The binder covered a mostly helical face of ribosomal protein uL22 from Mycoplasma mobile, where leucines, isoleucines and a tyrosine lay among several asparagines. It was a nanobody of 114 residues, numbered here sequentially rather than by an antibody scheme. All structures and outcomes below were computed, and remain predictions that no measurement has verified.

Target sequence: MESRATVKVQRISARKARLVADLIRYKSANDALSILYNTNKKASALFIKLLNSAVANAINNHGMNNEKLVVEKVLVNEGPTLKRFQPRSQGRAYSIFKRTSHLEIVLKEK

Starting binder: QVQLVESGGGLVQAEGSLRLSCLVSGDLFSEGLLGWYRQAPGKQREFVARIFGEYMIKYADSVRGRFTISKDNSKKTLYLQMGSLQPEDTAVYYCRLQNFGVYWGQGTQVTVSS

A model of the two together, with the target as the first chain:
Amino acid sequence: MESRATVKVQRISARKARLVADLIRYKSANDALSILYNTNKKASALFIKLLNSAVANAINNHGMNNEKLVVEKVLVNEGPTLKRFQPRSQGRAYSIFKRTSHLEIVLKEK
Amino acid sequence: QVQLVESGGGLVQAEGSLRLSCLVSGDLFSEGLLGWYRQAPGKQREFVARIFGEYMIKYADSVRGRFTISKDNSKKTLYLQMGSLQPEDTAVYYCRLQNFGVYWGQGTQVTVSS
Repeated sequence: MESRATVKVQRISARKARLVADLIRYKSANDALSILYNTNKKASALFIKLLNSAVANAINNHGMNNEKLVVEKVLVNEGPTLKRFQPRSQGRAYSIFKRTSHLEIVLKEK
Repeated sequence: QVQLVESGGGLVQAEGSLRLSCLVSGDLFSEGLLGWYRQAPGKQREFVARIFGEYMIKYADSVRGRFTISKDNSKKTLYLQMGSLQPEDTAVYYCRLQNFGVYWGQGTQVTVSS
């Protein structure tokens, strides 16, 4: 029995997101939360929100015990690359490409 | 900016109950990791309980089954319902909020007499 939460098109590269994902994989939900709050990275804030959503789903939709939840999977998939224009002096702009990622947490009751 | 104000402490007989409240001013309440810590005389401050969101709750082993942490987002208030109190629970109880910085309240004294 599993609980999932997914967010798409987050403004973070897959490489950077995977570094944080590796820290929390296979941890209890409570340990993962502690790790994320003590990791001062942009991806940490994204995973905190995602973890909260996955825990809420586990409890509300599956009746799981919050003290038994374990992070079974943390999936990071590359999303679309977004084109942005950077203004410059003299009115000239140039293109900047921003990577995105799709993030997913899967919780399992141990 | 962010202030945490504890209330509800006092003197209570052993086996009694007490409810602590922590009012949080500012915008960080609903997204923060909220908790209770305590410090008895001559000891280091120790973890009691914490809550994130509605469901991620952890208790110290010494209080599990006797204390209940909860919160009310609309009132921006964190609670600690303490039951089956023992003299060993005597301490100054502190409210804590973490969001990547750490904020502490001033503390409220709980004294459990035998």

The first step changed binder Glu31, in CDR1, to Ser. Its backbone had hydrogen-bonded to target Tyr37. Predicted target engagement was reduced relative to the starting design. No reliable binding mode emerged, which a backbone contact alone did not explain.

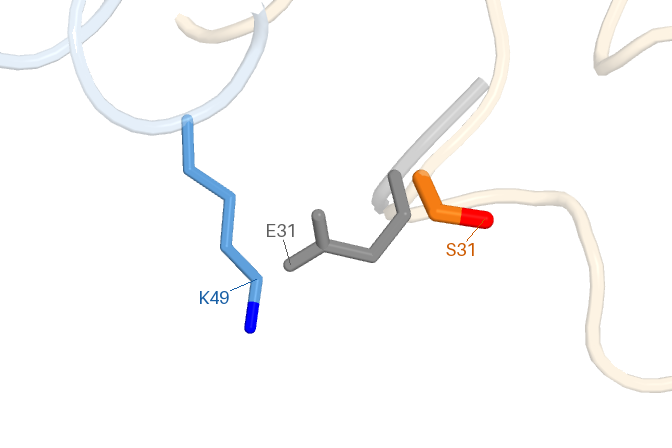
Binder Glu31 to Ser near target Lys49, with the old side chain gray, the new one orange and the target blue. Dashes in these pictures mark polar contacts in a single prediction; some don't hold up in repeat predictions, and the text doesn't count them.

Next, binder Tyr55 in CDR2 went to Ser. The tyrosine had rested on target Ala56 and Ile59, hydrogen-bonding to target Asn60 and, through its backbone, Asn66. Bearing this replacement, the binder was predicted to bind less strongly. Its placement became uncertain, perhaps because serine was too small to cover that patch.

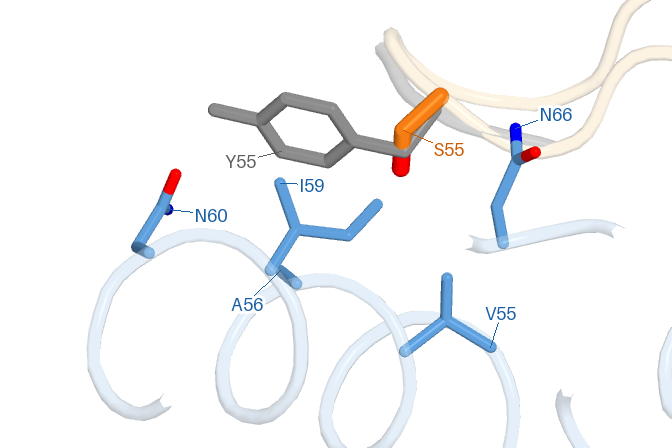
Binder Tyr55 to Ser, with target Val55, Ala56, Ile59, Asn60 and Asn66.

Step three changed binder Glu31, with its backbone bond to target Tyr37, to Asp. So edited, the binder was expected to bind about as strongly, and Glu31 stayed. The bond persisted. Since aspartate served where serine had not, negative charge may have mattered, possibly because target Lys49 lay nearby.

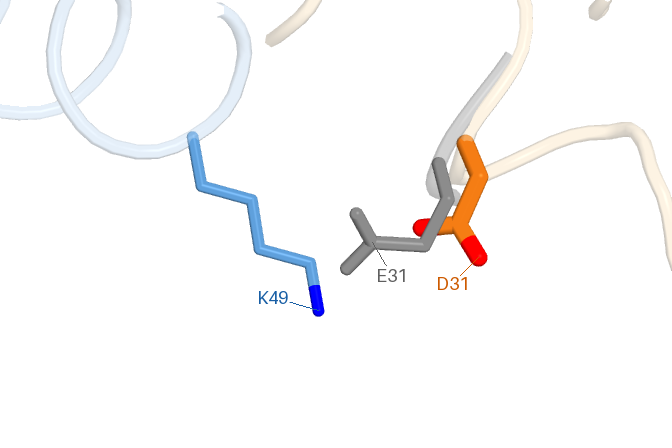
Binder Glu31 to Asp, with target Lys49.

Binder Tyr55 to Leu replaced the ring lying on target Ala56 and Ile59. Modelled engagement fell below that of the running best. The complex had no dependable arrangement, suggesting that hydrophobicity could not stand in for the ring and its hydroxyl.

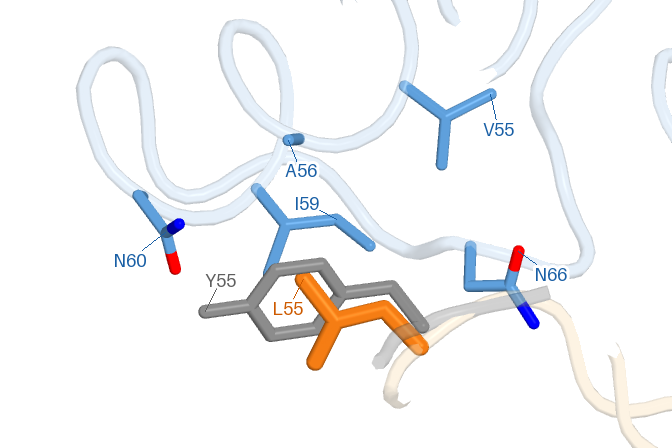
Binder Tyr55 to Leu, with target Val55, Ala56, Ile59, Asn60 and Asn66.

Step five changed binder Lys58, a CDR2 residue that only grazed target Asn30 and Asp31, to Tyr. With this replacement, the binder was predicted to bind more strongly and became the running best. Tyr58 lay against target Ala29, Asn30, Leu33 and Asn66 and hydrogen-bonded to the last, probably filling surface that lysine had left open. Binder Arg50 shifted its hydrogen bond from the backbone of target Asn30 to the side chain, while binder Phe52 left target Leu33.

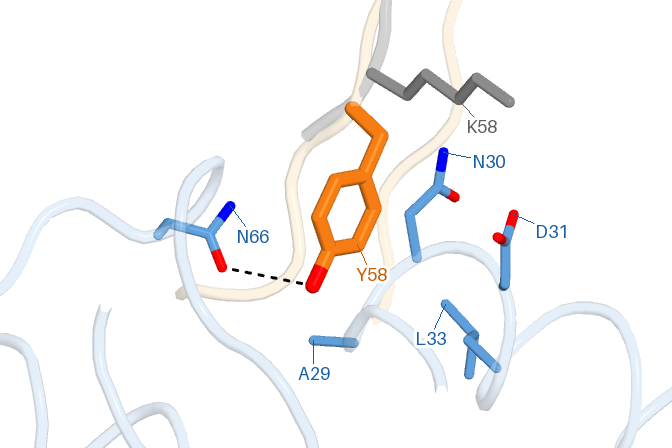
Binder Lys58 to Tyr, with target Ala29, Asn30, Asp31, Leu33 and Asn66.

Step six paired binder Met56 to Phe with Tyr58 to Ala, both in CDR2. The methionine had nestled among target Leu33, Leu51, Asn52 and Val55, beside the tyrosine's patch. Edited this way, the binder was expected to bind far less strongly. It could not be placed reliably. Crowding by phenylalanine, loss of the tyrosine, or both could have been responsible.

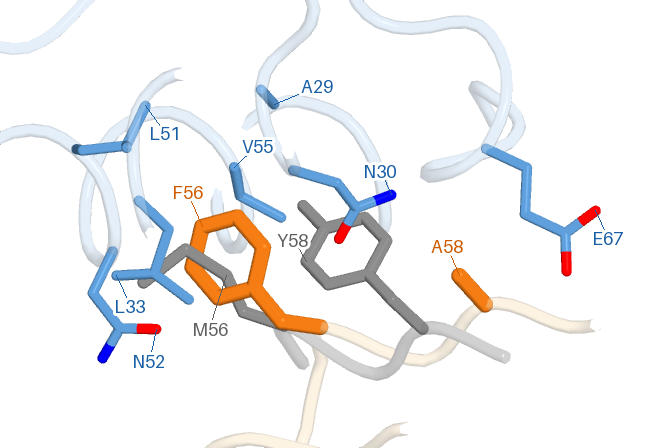
Binder Met56 to Phe and Tyr58 to Ala, with target Ala29, Asn30, Leu33, Leu51, Asn52, Val55 and Glu67.

In CDR3, binder Gln98 went to Asn. The glutamine had leaned on target Tyr37 and hydrogen-bonded to its backbone. The predicted effect was reduced engagement relative to the running best. Asn98 still touched that tyrosine but lost the bond, plausibly through its shorter reach. Contact with target Ala29 also passed from binder Tyr58 to Met56.

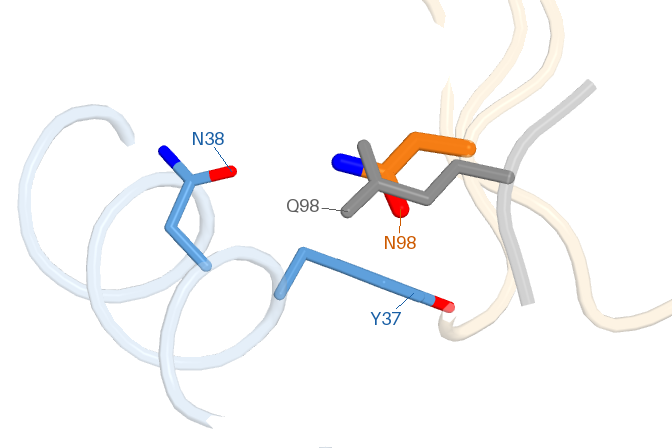
Binder Gln98 to Asn, with target Tyr37 and Asn38.

Step eight changed binder Tyr55, then covering target Ala56, Ile59 and Asn60, to Arg. Carrying arginine, the binder was predicted to bind far less strongly. No clear binding mode remained, and a flexible, charged side chain probably suited this largely nonpolar patch poorly.

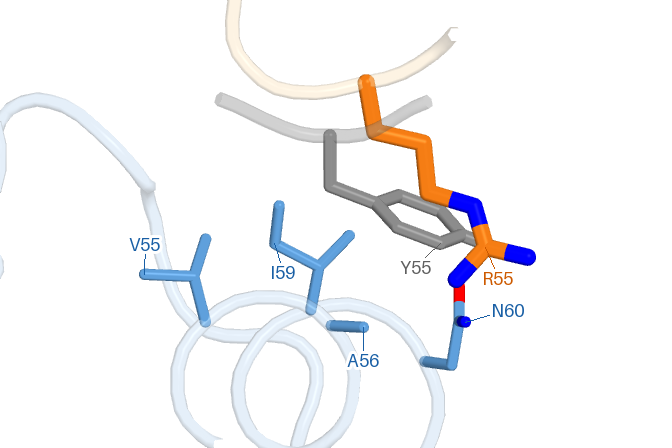
Binder Tyr55 to Arg, with target Val55, Ala56, Ile59 and Asn60.

Binder Tyr55 to Asp put the opposite charge over the same target residues. With that edit, binding was expected to be far weaker than for the running best. The binder's position was unresolved. Aspartate lacked the ring and was probably costly to strip of water there.

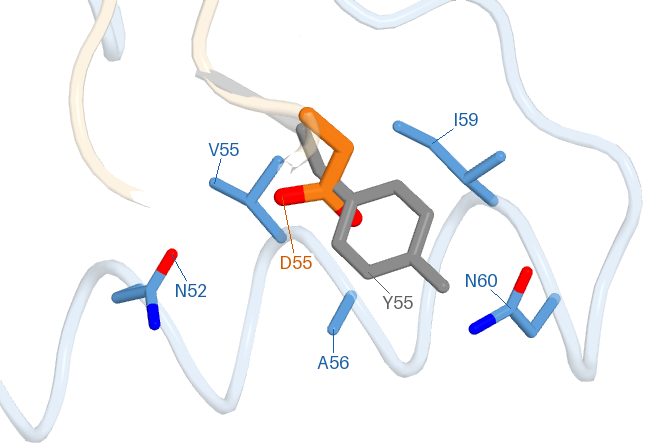
Binder Tyr55 to Asp, laid onto the earlier design's pose, with target Asn52, Val55, Ala56, Ile59 and Asn60.

Step ten combined binder Phe52 to Tyr, in CDR2, with Gln98 to Asn. The phenylalanine had touched target Tyr37, Ile48 and Asn52, and the glutamine target Tyr37. Computed engagement was greatly improved relative to the running best, and both replacements were kept. Tyr52 added target Leu33, Asn98 hydrogen-bonded to target Asn38, and binder Phe100 spread onto target Tyr37, Asn40 and Ser44. Because Asn98 alone had fared worse, the gain appeared to depend on Tyr52, perhaps through a reseating of CDR3. Whether Tyr52 needed Asn98 was untested.

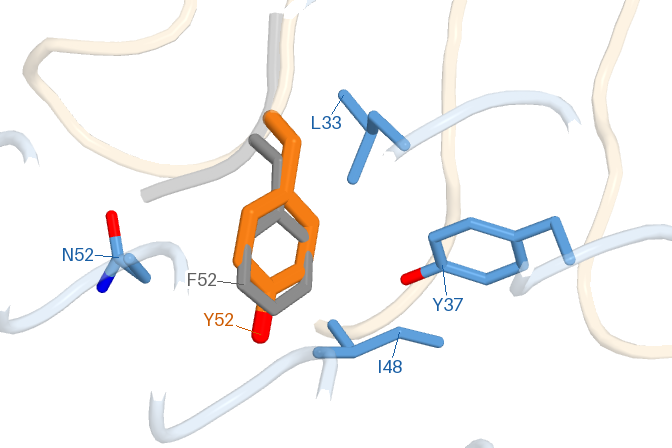
Binder Phe52 to Tyr, with target Leu33, Tyr37, Ile48 and Asn52.

Binder Tyr58, by then against target Ala29, Asn30, Asn66 and Glu67, went back to Lys. Bearing lysine, the binder was predicted to bind less strongly. Lys58 touched target Asn30 and formed a salt bridge with target Asp31, but binder Leu33, Arg50 and Tyr55 gave up contacts. The charge pair apparently could not repay the ring's packing and hydrogen bond.

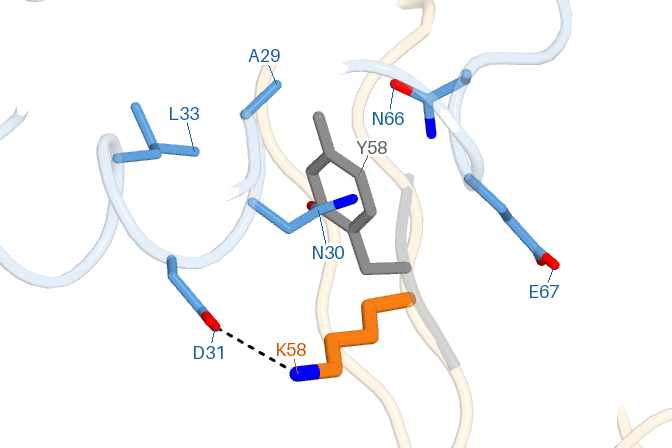
Binder Tyr58 to Lys, with target Ala29, Asn30, Asp31, Leu33, Asn66 and Glu67.

Step twelve changed binder Glu31 to Asp and Gly32 to Lys. The first had a backbone bond to target Tyr37, which the second merely brushed. So changed, the binder was expected to bind less strongly. Both contacts persisted and binder Leu33 gained a backbone bond to that tyrosine, but binder Phe100 withdrew from target Tyr37, Ser44 and Ala45. Asp31 had been neutral in an earlier design, so lysine reshaping the loop was the likelier, though unproven, cause.

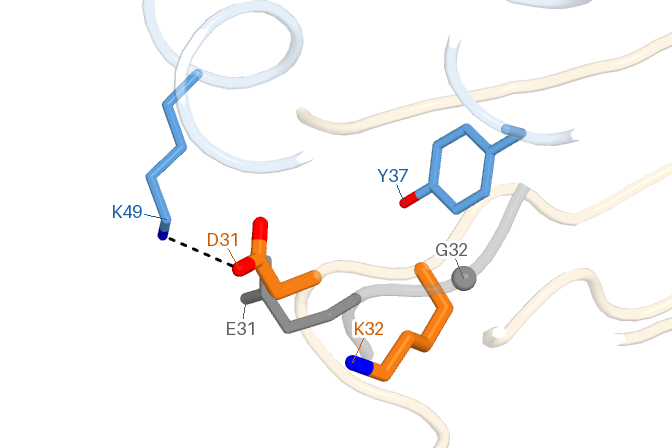
Binder Glu31 to Asp and Gly32 to Lys, with target Tyr37 and Lys49.

Binder Glu31, still bonded through its backbone to target Tyr37, next went to Pro. Predicted engagement dropped far below that of the running best. No trustworthy complex emerged. Proline removed both the charge and the backbone amide hydrogen, and may have distorted CDR1.

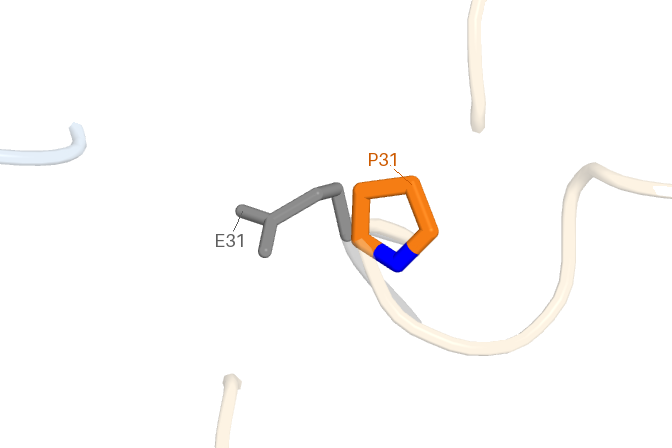
Binder Glu31 to Pro, laid onto the earlier design's pose, with no target residue near enough to draw.

Step fourteen joined binder Tyr58 to Val with Tyr59 to Asn. The former had covered target Ala29, Asn30, Asn66 and Glu67, while its CDR2 neighbour scarcely reached Glu67. With these replacements, the binder was predicted to bind less strongly. Val58 retained only target Asn30, Asn59 made no lasting contact, and binder Leu33, Arg50 and Tyr55 lost the same contacts as with Lys58. That resemblance pointed toward position 58 without excluding 59.

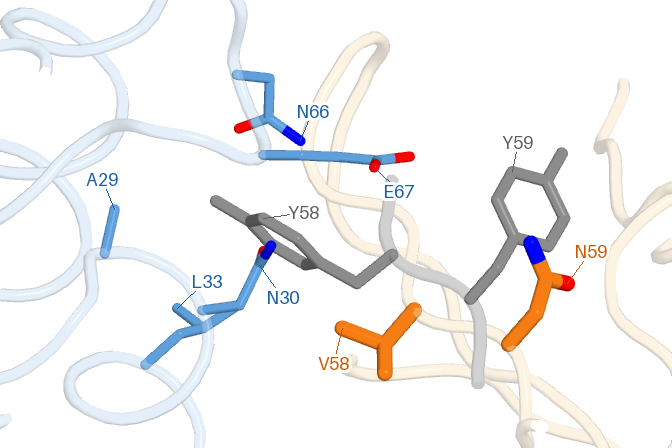
Binder Tyr58 to Val and Tyr59 to Asn, with target Ala29, Asn30, Leu33, Asn66 and Glu67.

Binder Val102, a CDR3 residue with no persistent target contact, went to Ser. Edited thus, the binder was expected to bind more strongly, and it became the running best. Serine made no regular contact either, so the interface did not explain the gain.

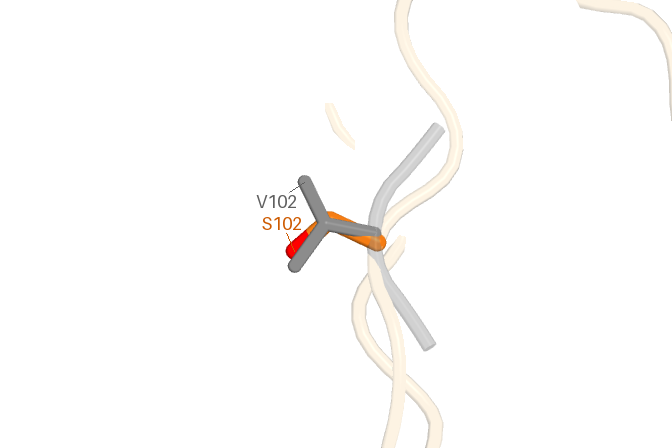
Binder Val102 to Ser, with no target residue near enough to draw.

Step sixteen changed binder Leu33, a CDR1 residue resting on the target's own Leu33 and Tyr37, to Asn. Modelled engagement was sharply reduced relative to the running best. The binder found no settled position, probably because a polar amide matched those hydrophobic neighbours poorly despite its similar size.

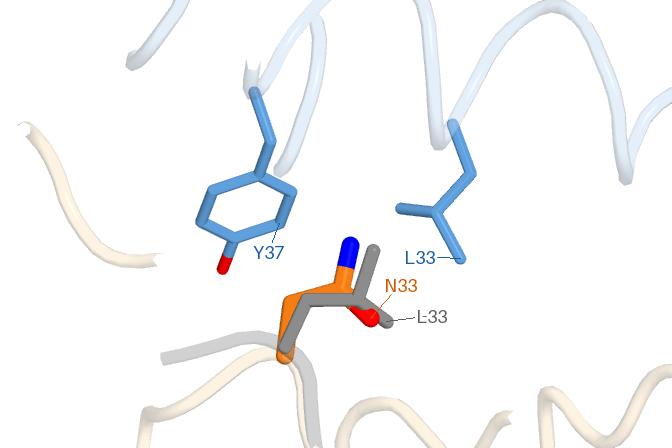
Binder Leu33 to Asn, laid onto the earlier design's pose, with target Leu33 and Tyr37.

Step seventeen paired binder Glu31 to Leu with Asn98 to Pro. Both old residues had contacted target Tyr37, and the asparagine had hydrogen-bonded to target Asn38. Bearing the pair, the binder was predicted to bind far less strongly. Its orientation was undetermined, and the possible costs of a lost charge, a lost amide and a constrained CDR3 could not be separated.

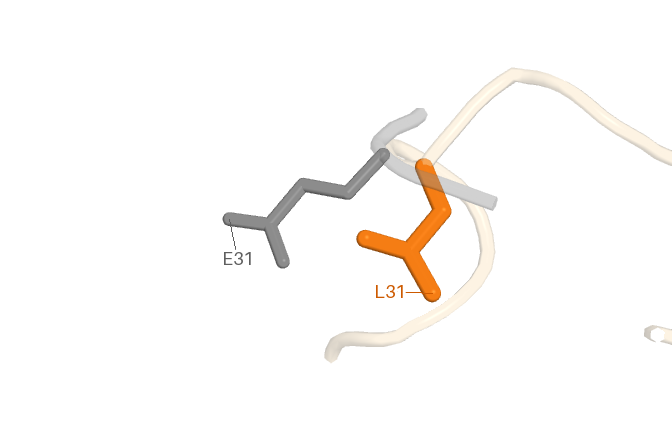
Binder Glu31 to Leu, laid onto the earlier design's pose, with no target residue near enough to draw.

The overall best design carried Phe52 to Tyr, Lys58 to Tyr, Gln98 to Asn and Val102 to Ser. Its modelled interface was well defined, and it was predicted to bind far more strongly than the start.

Final binder: QVQLVESGGGLVQAEGSLRLSCLVSGDLFSEGLLGWYRQAPGKQREFVARIYGEYMIYYADSVRGRFTISKDNSKKTLYLQMGSLQPEDTAVYYCRLNNFGSYWGQGTQVTVSS

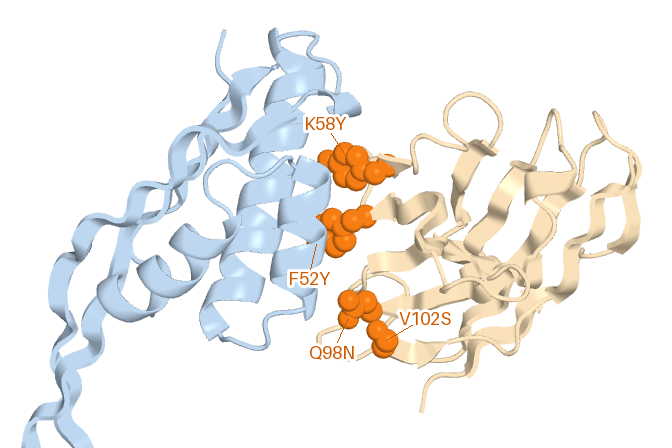
The whole final complex, with the target pale blue, the binder pale orange and side chains differing from the start as orange spheres.

Overall, the predictions favored broad aromatic and nonpolar packing edged with hydrogen bonds. In binder CDR2, that meant Tyr52 over target Leu33, Tyr37 and Ile48, Tyr55 over target Ala56, Ile59 and Asn60, and Tyr58 beside target Asn30 and Asn66. Around target Tyr37, they favored a binder with an acidic residue at 31, hydrophobic Leu33 and, alongside Tyr52, Asn98. Binder Ser102 helped for unexplained reasons. Binder Arg50, Met56, Arg64 and Phe100 also carried contacts, though none was varied alone. The predictions argued against small, aliphatic or charged side chains at binder position 55, loss of the ring at 58, a polar amide at 33, and serine or proline at 31.